Client: The target is a bacterial ferroxidase.

Target sequence: MDQTKLIELLNGDLETEYRSIVQYISHIATAKGAEFQSTIEELRQHLSQELQHATALAEQVDFLGGVPSVRVPPVSAATDTREALGQDLELEQNQLERYRERVSQTQEMGLGDVSEALRPLLQQTQDHVRDLQAALGL

Starting minibinder: SNLTERERRAKAERLFEEYVDALADPDVPPEELAAMARELIAFMRTMPPWYRRALANIVQELEELRAQ

Predicted structure:
Amino acid sequence: MDQTKLIELLNGDLETEYRSIVQYISHIATAKGAEFQSTIEELRQHLSQELQHATALAEQVDFLGGVPSVRVPPVSAATDTREALGQDLELEQNQLERYRERVSQTQEMGLGDVSEALRPLLQQTQDHVRDLQAALGL
Amino acid sequence: SNLTERERRAKAERLFEEYVDALADPDVPPEELAAMARELIAFMRTMPPWYRRALANIVQELEELRAQ
């Protein structure tokens, strides 16, 4: 894989982070009821980390000589909180697979510095998956 | 501005959190939400241009979702 393709893939990862940011904010804003306050606080923690992930990805794209994407993919509204958490889990699982692939690809390219920049994103995404699975009783 | 990069990030995060809180509050009128978003985006001009453009696009998508 060449560096042009890597930049394209990293910008794809960046766009999934923009989608997660919009989706989390929408779910935080629409969650109702006292029984969801603990869950809302978890989503706020996830949102804070997604903001850091987007910044980290954009910095890697820039470092590699690319232009960070500013495209935000469309997000659909959820009709209830359990559906919303399921959407969040599905997105985080997709991000987990993307970061697994990206860490492996960057290592194979001899870009260990990029791999090290991505490892915290991978680990935090795994944490998010566990948190959402627990919230859903899975 | 005289702020360090760390201080600019912290202020941006605080303004963004205030905007998120306002989105969750049904008593905040749409014009106030728009004003908060404009202030946040204007503050981001002290950062790399892609940062401000990405944030503007995020705000636009949130506004479209809220209108549904």

Consultant: Every structure and binding outcome discussed here is a computational prediction, not a measurement.

Client: What does E61V/L62N do to the binder?

Consultant: Predicted binding is weaker. Val61 still touches target Val22 and Val72 but lacks Glu61's hydrogen bond to the target's Val75 backbone. Asn62 keeps leucine's contact with target Ile25 and loses Val22. Neither edit can be blamed separately, and the parent sequence stays.

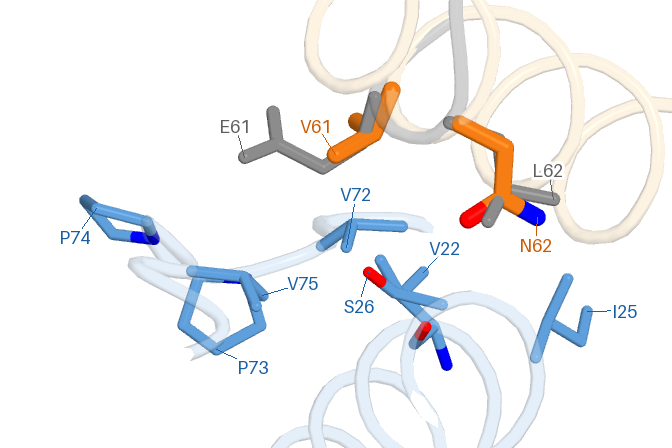
E61V/L62N is shown near target Val22, Ile25 and Val72, with old side chains gray, new ones orange and target residues blue. Only one of the repeated predictions is pictured each time, with dashes for its possible hydrogen bonds; the discussion ignores those that don't recur across predictions.

Client: What about V20Y/D21Q?

Consultant: This variant is a poorer predicted binder. Tyr20 keeps valine's contact with target Ile25 and adds Leu47, but neutral Gln21 gives up Asp21's salt bridge to target Arg44. The lost charge pair may outweigh the added contact.

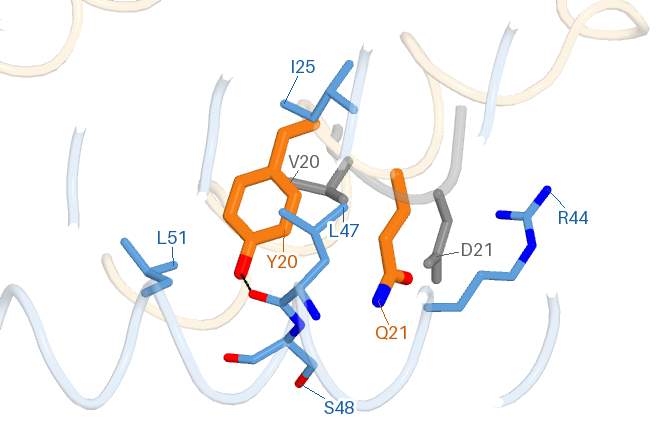
V20Y/D21Q appears beside target Ile25, Arg44 and Leu47, with the old binder laid onto the new pose.

Client: And A24E/E61N/L65N?

Consultant: The predicted effect is strongly negative. In the parent sequence, Ala24 meets target Ala29, while Glu61 and Leu65 both reach target Val75. The variant cannot be placed reliably, so it is only an inference that polar replacements suit these nonpolar partners badly.

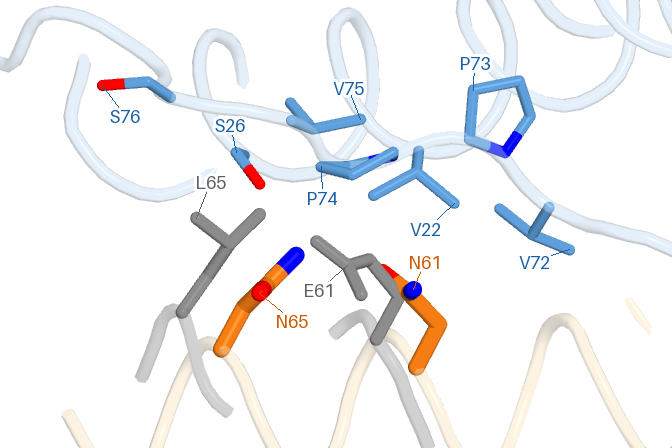
E61N and L65N are drawn with target Val22, Val72 and Val75.

Client: How does E61Q fare alone?

Consultant: Predicted binding is essentially unchanged. Like glutamate, Gln61 touches target Val22 and hydrogen-bonds to the Val75 backbone. Its additional backbone bonds to target Val72 and Pro73 bring no evident benefit, so the edit is not kept.

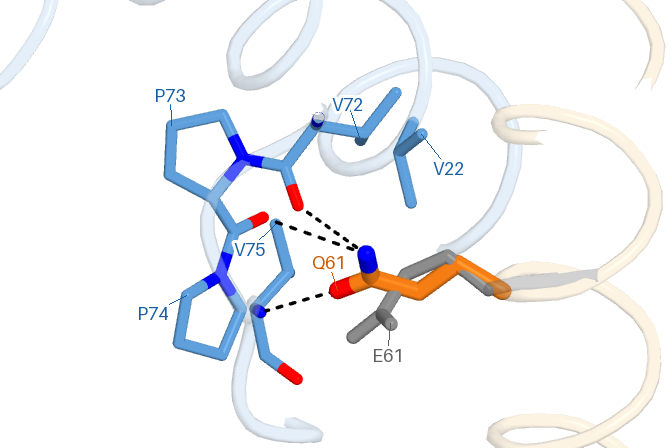
E61Q is shown with target Val22, Val72, Pro73 and Val75.

Client: What happens with E17M?

Consultant: It is predicted to be helpful. Glu17, on the binder's first helix, has no stable partner, whereas Met17 lies against target Arg44 and Leu47. Its flexible, nonpolar chain probably suits the leucine and the arginine's carbon stem. Binder Glu13 also gains a hydrogen bond to target Ser48. Met17 joins the parent sequence.

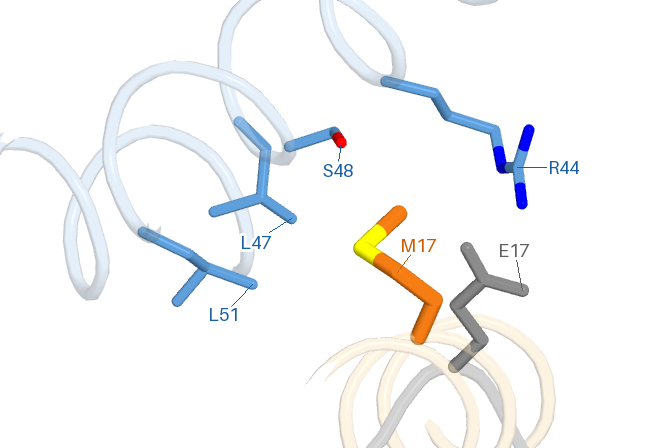
E17M appears beside target Arg44, Leu47 and Ser48.

Client: What about R9E/M17D?

Consultant: Predicted binding is weaker. Binder Arg9 touches target Thr55 and pairs with Glu59, and Met17 covers target Arg44 and Leu47; neither acidic replacement holds a steady contact. Lost nonpolar packing and repulsion from target Glu59 could both contribute.

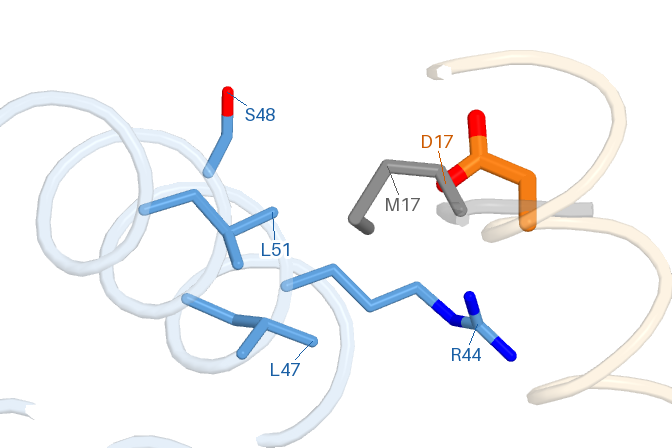
M17D is drawn with target Arg44 and Leu47.

Client: And E13D/R66Q?

Consultant: The pair is predicted to be harmful. Asp13 loses Glu13's hydrogen bond to target Ser48, presumably through shorter reach. Binder position 66 has no lasting contact before or after, which points toward position 13 without isolating it.

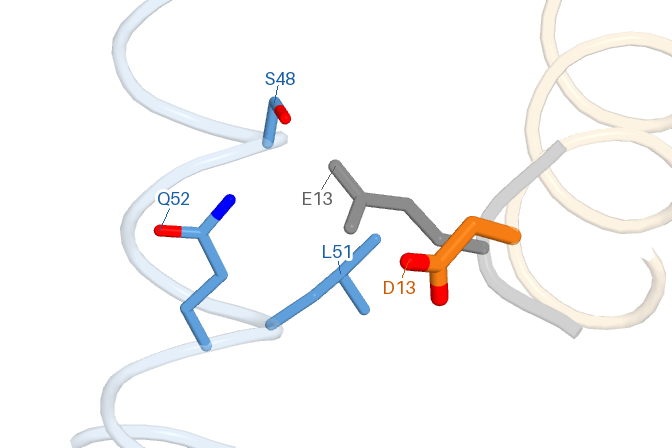
E13D is shown near target Ser48, Leu51 and Gln52.

Client: What comes of F16D/Y51I/E61D?

Consultant: It is a much poorer predicted binder, with no dependable placement. In the parent sequence, Phe16 rests on target Ile21, Ile25 and Leu51, Tyr51 engages target Thr55 and Glu59, and Glu61 reaches the target's Val75 backbone. Putting a charge into Phe16's hydrophobic patch is a plausible cause, though the other edits may share the blame.

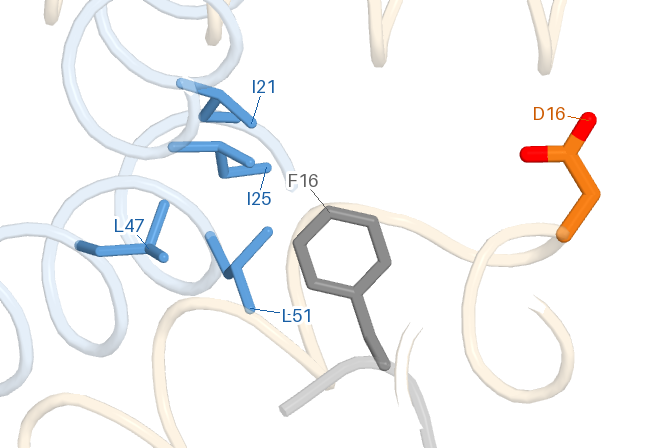
F16D appears among target Ile21, Ile25 and Leu51, with the variant laid onto the earlier design's pose.

Client: How about E5Y/E61A?

Consultant: Predicted binding is stronger, and both edits enter the parent sequence. Binder Glu5 sits near the like charge of target Glu59; Tyr5 offers a hydrogen bond instead, probably relieving repulsion. On the third helix, Ala61 keeps contact with target Val22 while giving up the Val75 backbone bond, which therefore seems dispensable. Either edit could supply the gain.

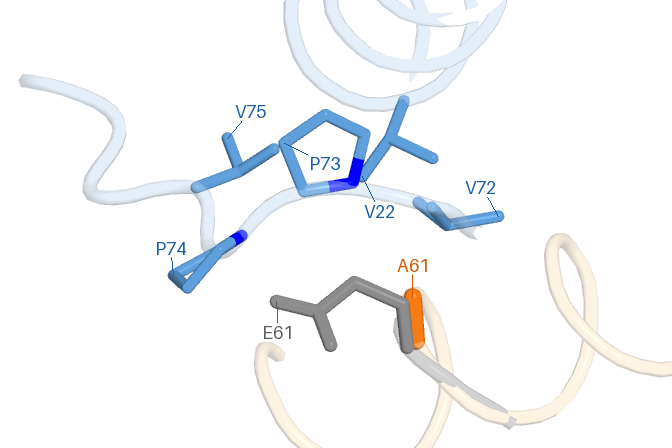
E61A is drawn with target Val22, Val72 and Val75.

Client: What does L23D/M44A/L62N do?

Consultant: The predicted effect is strongly positive, and this variant becomes the parent sequence. The edited residues' contacts do not explain it. Binder position 23 only grazes target Ile25 and Ala29 either way, position 44 on the second helix has no stable partner, and Asn62 loosens leucine's hold on target Val22 and Ile25.

Elsewhere, binder Glu13, Phe16 and Ala24 gain contacts with target Leu51, Leu47 and Ala29, respectively, while binder Met17 leaves target Leu51. The first helix may be settling into a better fit.

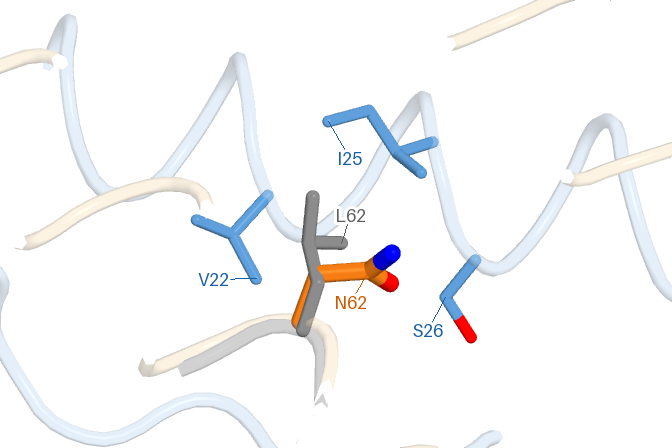
L62N is shown beside target Val22, Ile25 and Ser26.

Client: And E13F/N62Y/L65V?

Consultant: Predicted binding is much weaker. Phe13 keeps target Leu51 and adds Gln52, Tyr62 leans on target Ile25 and Ser26, and Val65 retains leucine's partners, target Val75 and Ala77. However, binder Ala24 loses target Ile28 and Ala29, and binder Tyr51 loses target Thr55. The bulky rings may shift the binder out of place.

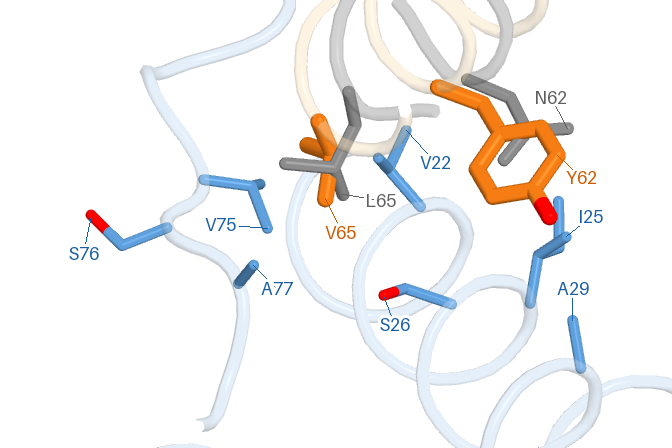
L65V and N62Y appear with target Ile25, Ser26, Val75 and Ala77.

Client: What about Y5R?

Consultant: The predicted effect is neutral. Arg5 replaces tyrosine's hydrogen bond to target Glu59 with a salt bridge. Either partner appears to suit that acid, and Tyr5 stays.

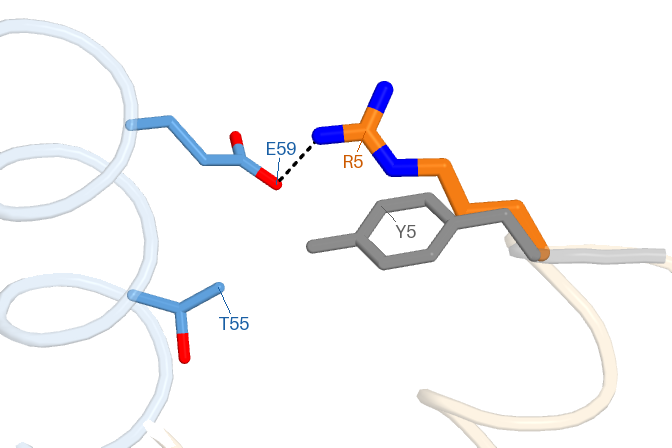
Y5R is drawn near target Thr55 and Glu59.

Client: And R9L?

Consultant: It is predicted to be harmless, though no improvement. Leu9 preserves the contact with target Thr55 but drops the salt bridge to Glu59, suggesting that this charge pair is not essential. The parent sequence keeps Arg9.

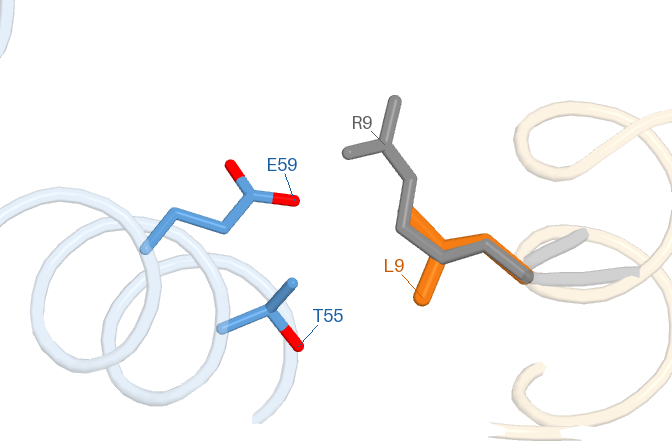
R9L is shown with target Thr55 and Glu59.

Client: How does D21Q/Y51L/N57I fare?

Consultant: This is a far poorer predicted binder. Gln21 loses the salt bridge to target Arg44, and binder Leu51 loses tyrosine's contact with target Thr55. Ile57 touches target Val70 and Val72, but its side chain cannot make asparagine's hydrogen bond to the Val70 backbone. Binder Ala54 also leaves that valine. Any of these losses could matter.

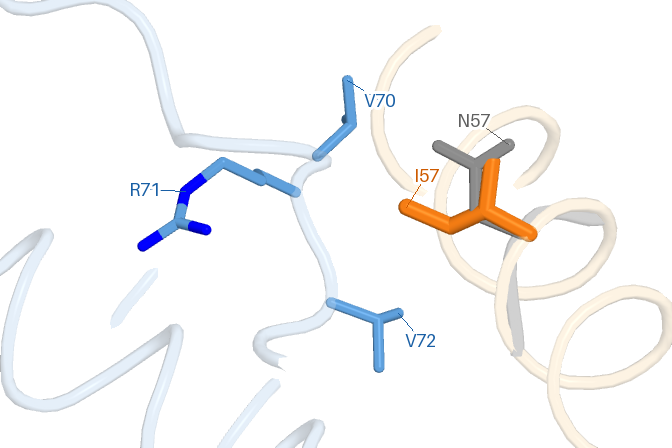
N57I appears beside target Val70, Arg71 and Val72.

Client: What happens with F16Y/D21G?

Consultant: The pair is predicted to be very harmful. Tyr16 keeps target Ile21, Ile25 and Leu51 but loses Leu47. Gly21 cannot form the salt bridge to target Arg44, and binder Met17 loses that arginine too. A hydroxyl may fit poorly in the hydrophobic patch, and glycine may also loosen the helix.

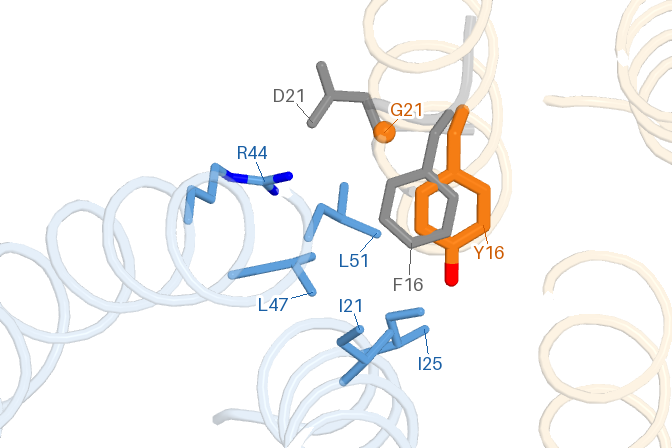
F16Y/D21G is drawn with target Ile21, Ile25, Arg44, Leu47 and Leu51.

Client: What about E13P?

Consultant: Predicted binding is far weaker. Glu13 rests against target Leu51, which Pro13 hardly reaches, and binder Tyr51 loses target Thr55. Proline lacks the backbone hydrogen used in helical bonding, so distortion of the first helix is a likely cause.

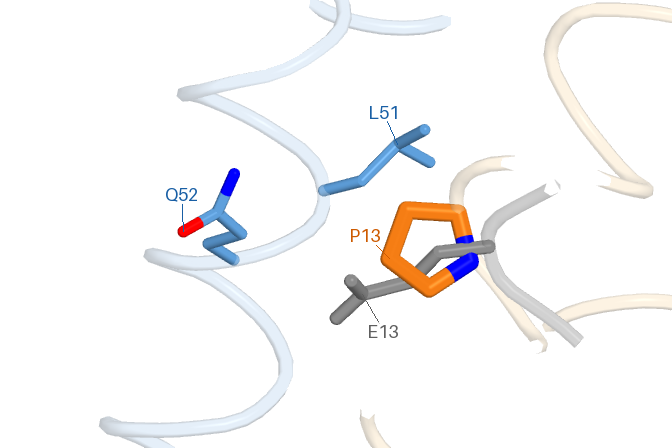
E13P is shown near target Leu51 and Gln52.

Client: And M17D/D23L/A61Q?

Consultant: The predicted effect is negative. Asp17 trades methionine's packing against target Arg44, Leu47 and Ser48 for a hydrogen bond to that serine. Binder position 23 remains peripheral, while neighboring Ala24 loses target Ile28 and Ala29. Gln61 adds backbone bonds to target Val72, Pro73 and Val75, apparently without making up for the lost packing.

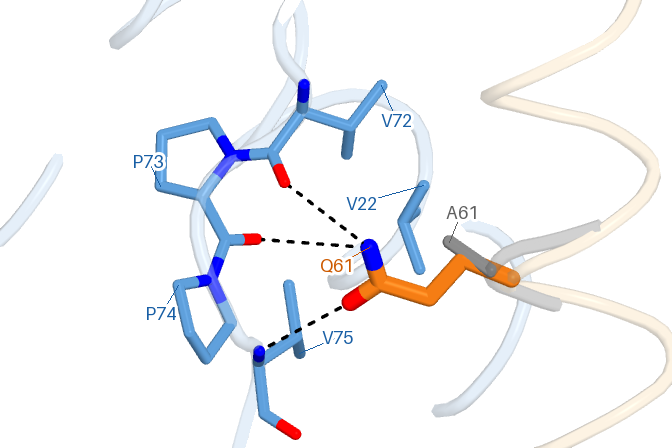
A61Q appears with target Val22, Val72, Pro73 and Val75.

Client: Which design is best overall?

Consultant: The one carrying E5Y/E17M/L23D/M44A/E61A/L62N, a far better predicted binder than the start.

Its sequence is: SNLTYRERRAKAERLFMEYVDADADPDVPPEELAAMARELIAFARTMPPWYRRALANIVQANEELRAQ

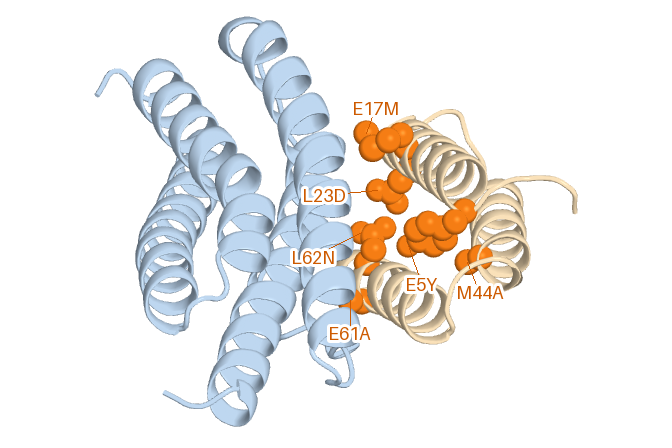
The whole final complex shows the target in pale blue and the binder in pale orange, with side chains that differ from the start as orange spheres.

Client: What does this target want from a binder?

Consultant: The predictions favor a nonpolar core with selected polar partners. On the binder's first helix, Phe16, Met17 and Val20 cover the target patch of Ile21, Ile25, Leu47 and Leu51, and small Ala24 fits against target Ile28 and Ala29. Methionine at 17 is the only gain isolated by a single edit. Binder Asp21 pairs with target Arg44 and binder Glu13 lies against target Leu51; every variant replacing either has weaker predicted binding, though mostly alongside other edits. Near target Thr55 and Glu59, binder position 5 accepts tyrosine or arginine, and position 9 arginine or leucine.

On the third helix, Trp50, Arg53, Ala54 and Ile58 provide packing but are never varied. The favored design also sets Tyr51 against target Thr55, Asn57 at the target's Val70 backbone, and nonpolar Ala61 and Leu65 along that same loop, with a modest asparagine at binder position 62.

The predictions argue against proline at binder position 13 and, less certainly because edits come together, against acids at 9, 16 or 17, tyrosine at 16, and bulky rings at 13 and 62. Extra hydrogen bonds alone do not ensure stronger predicted binding.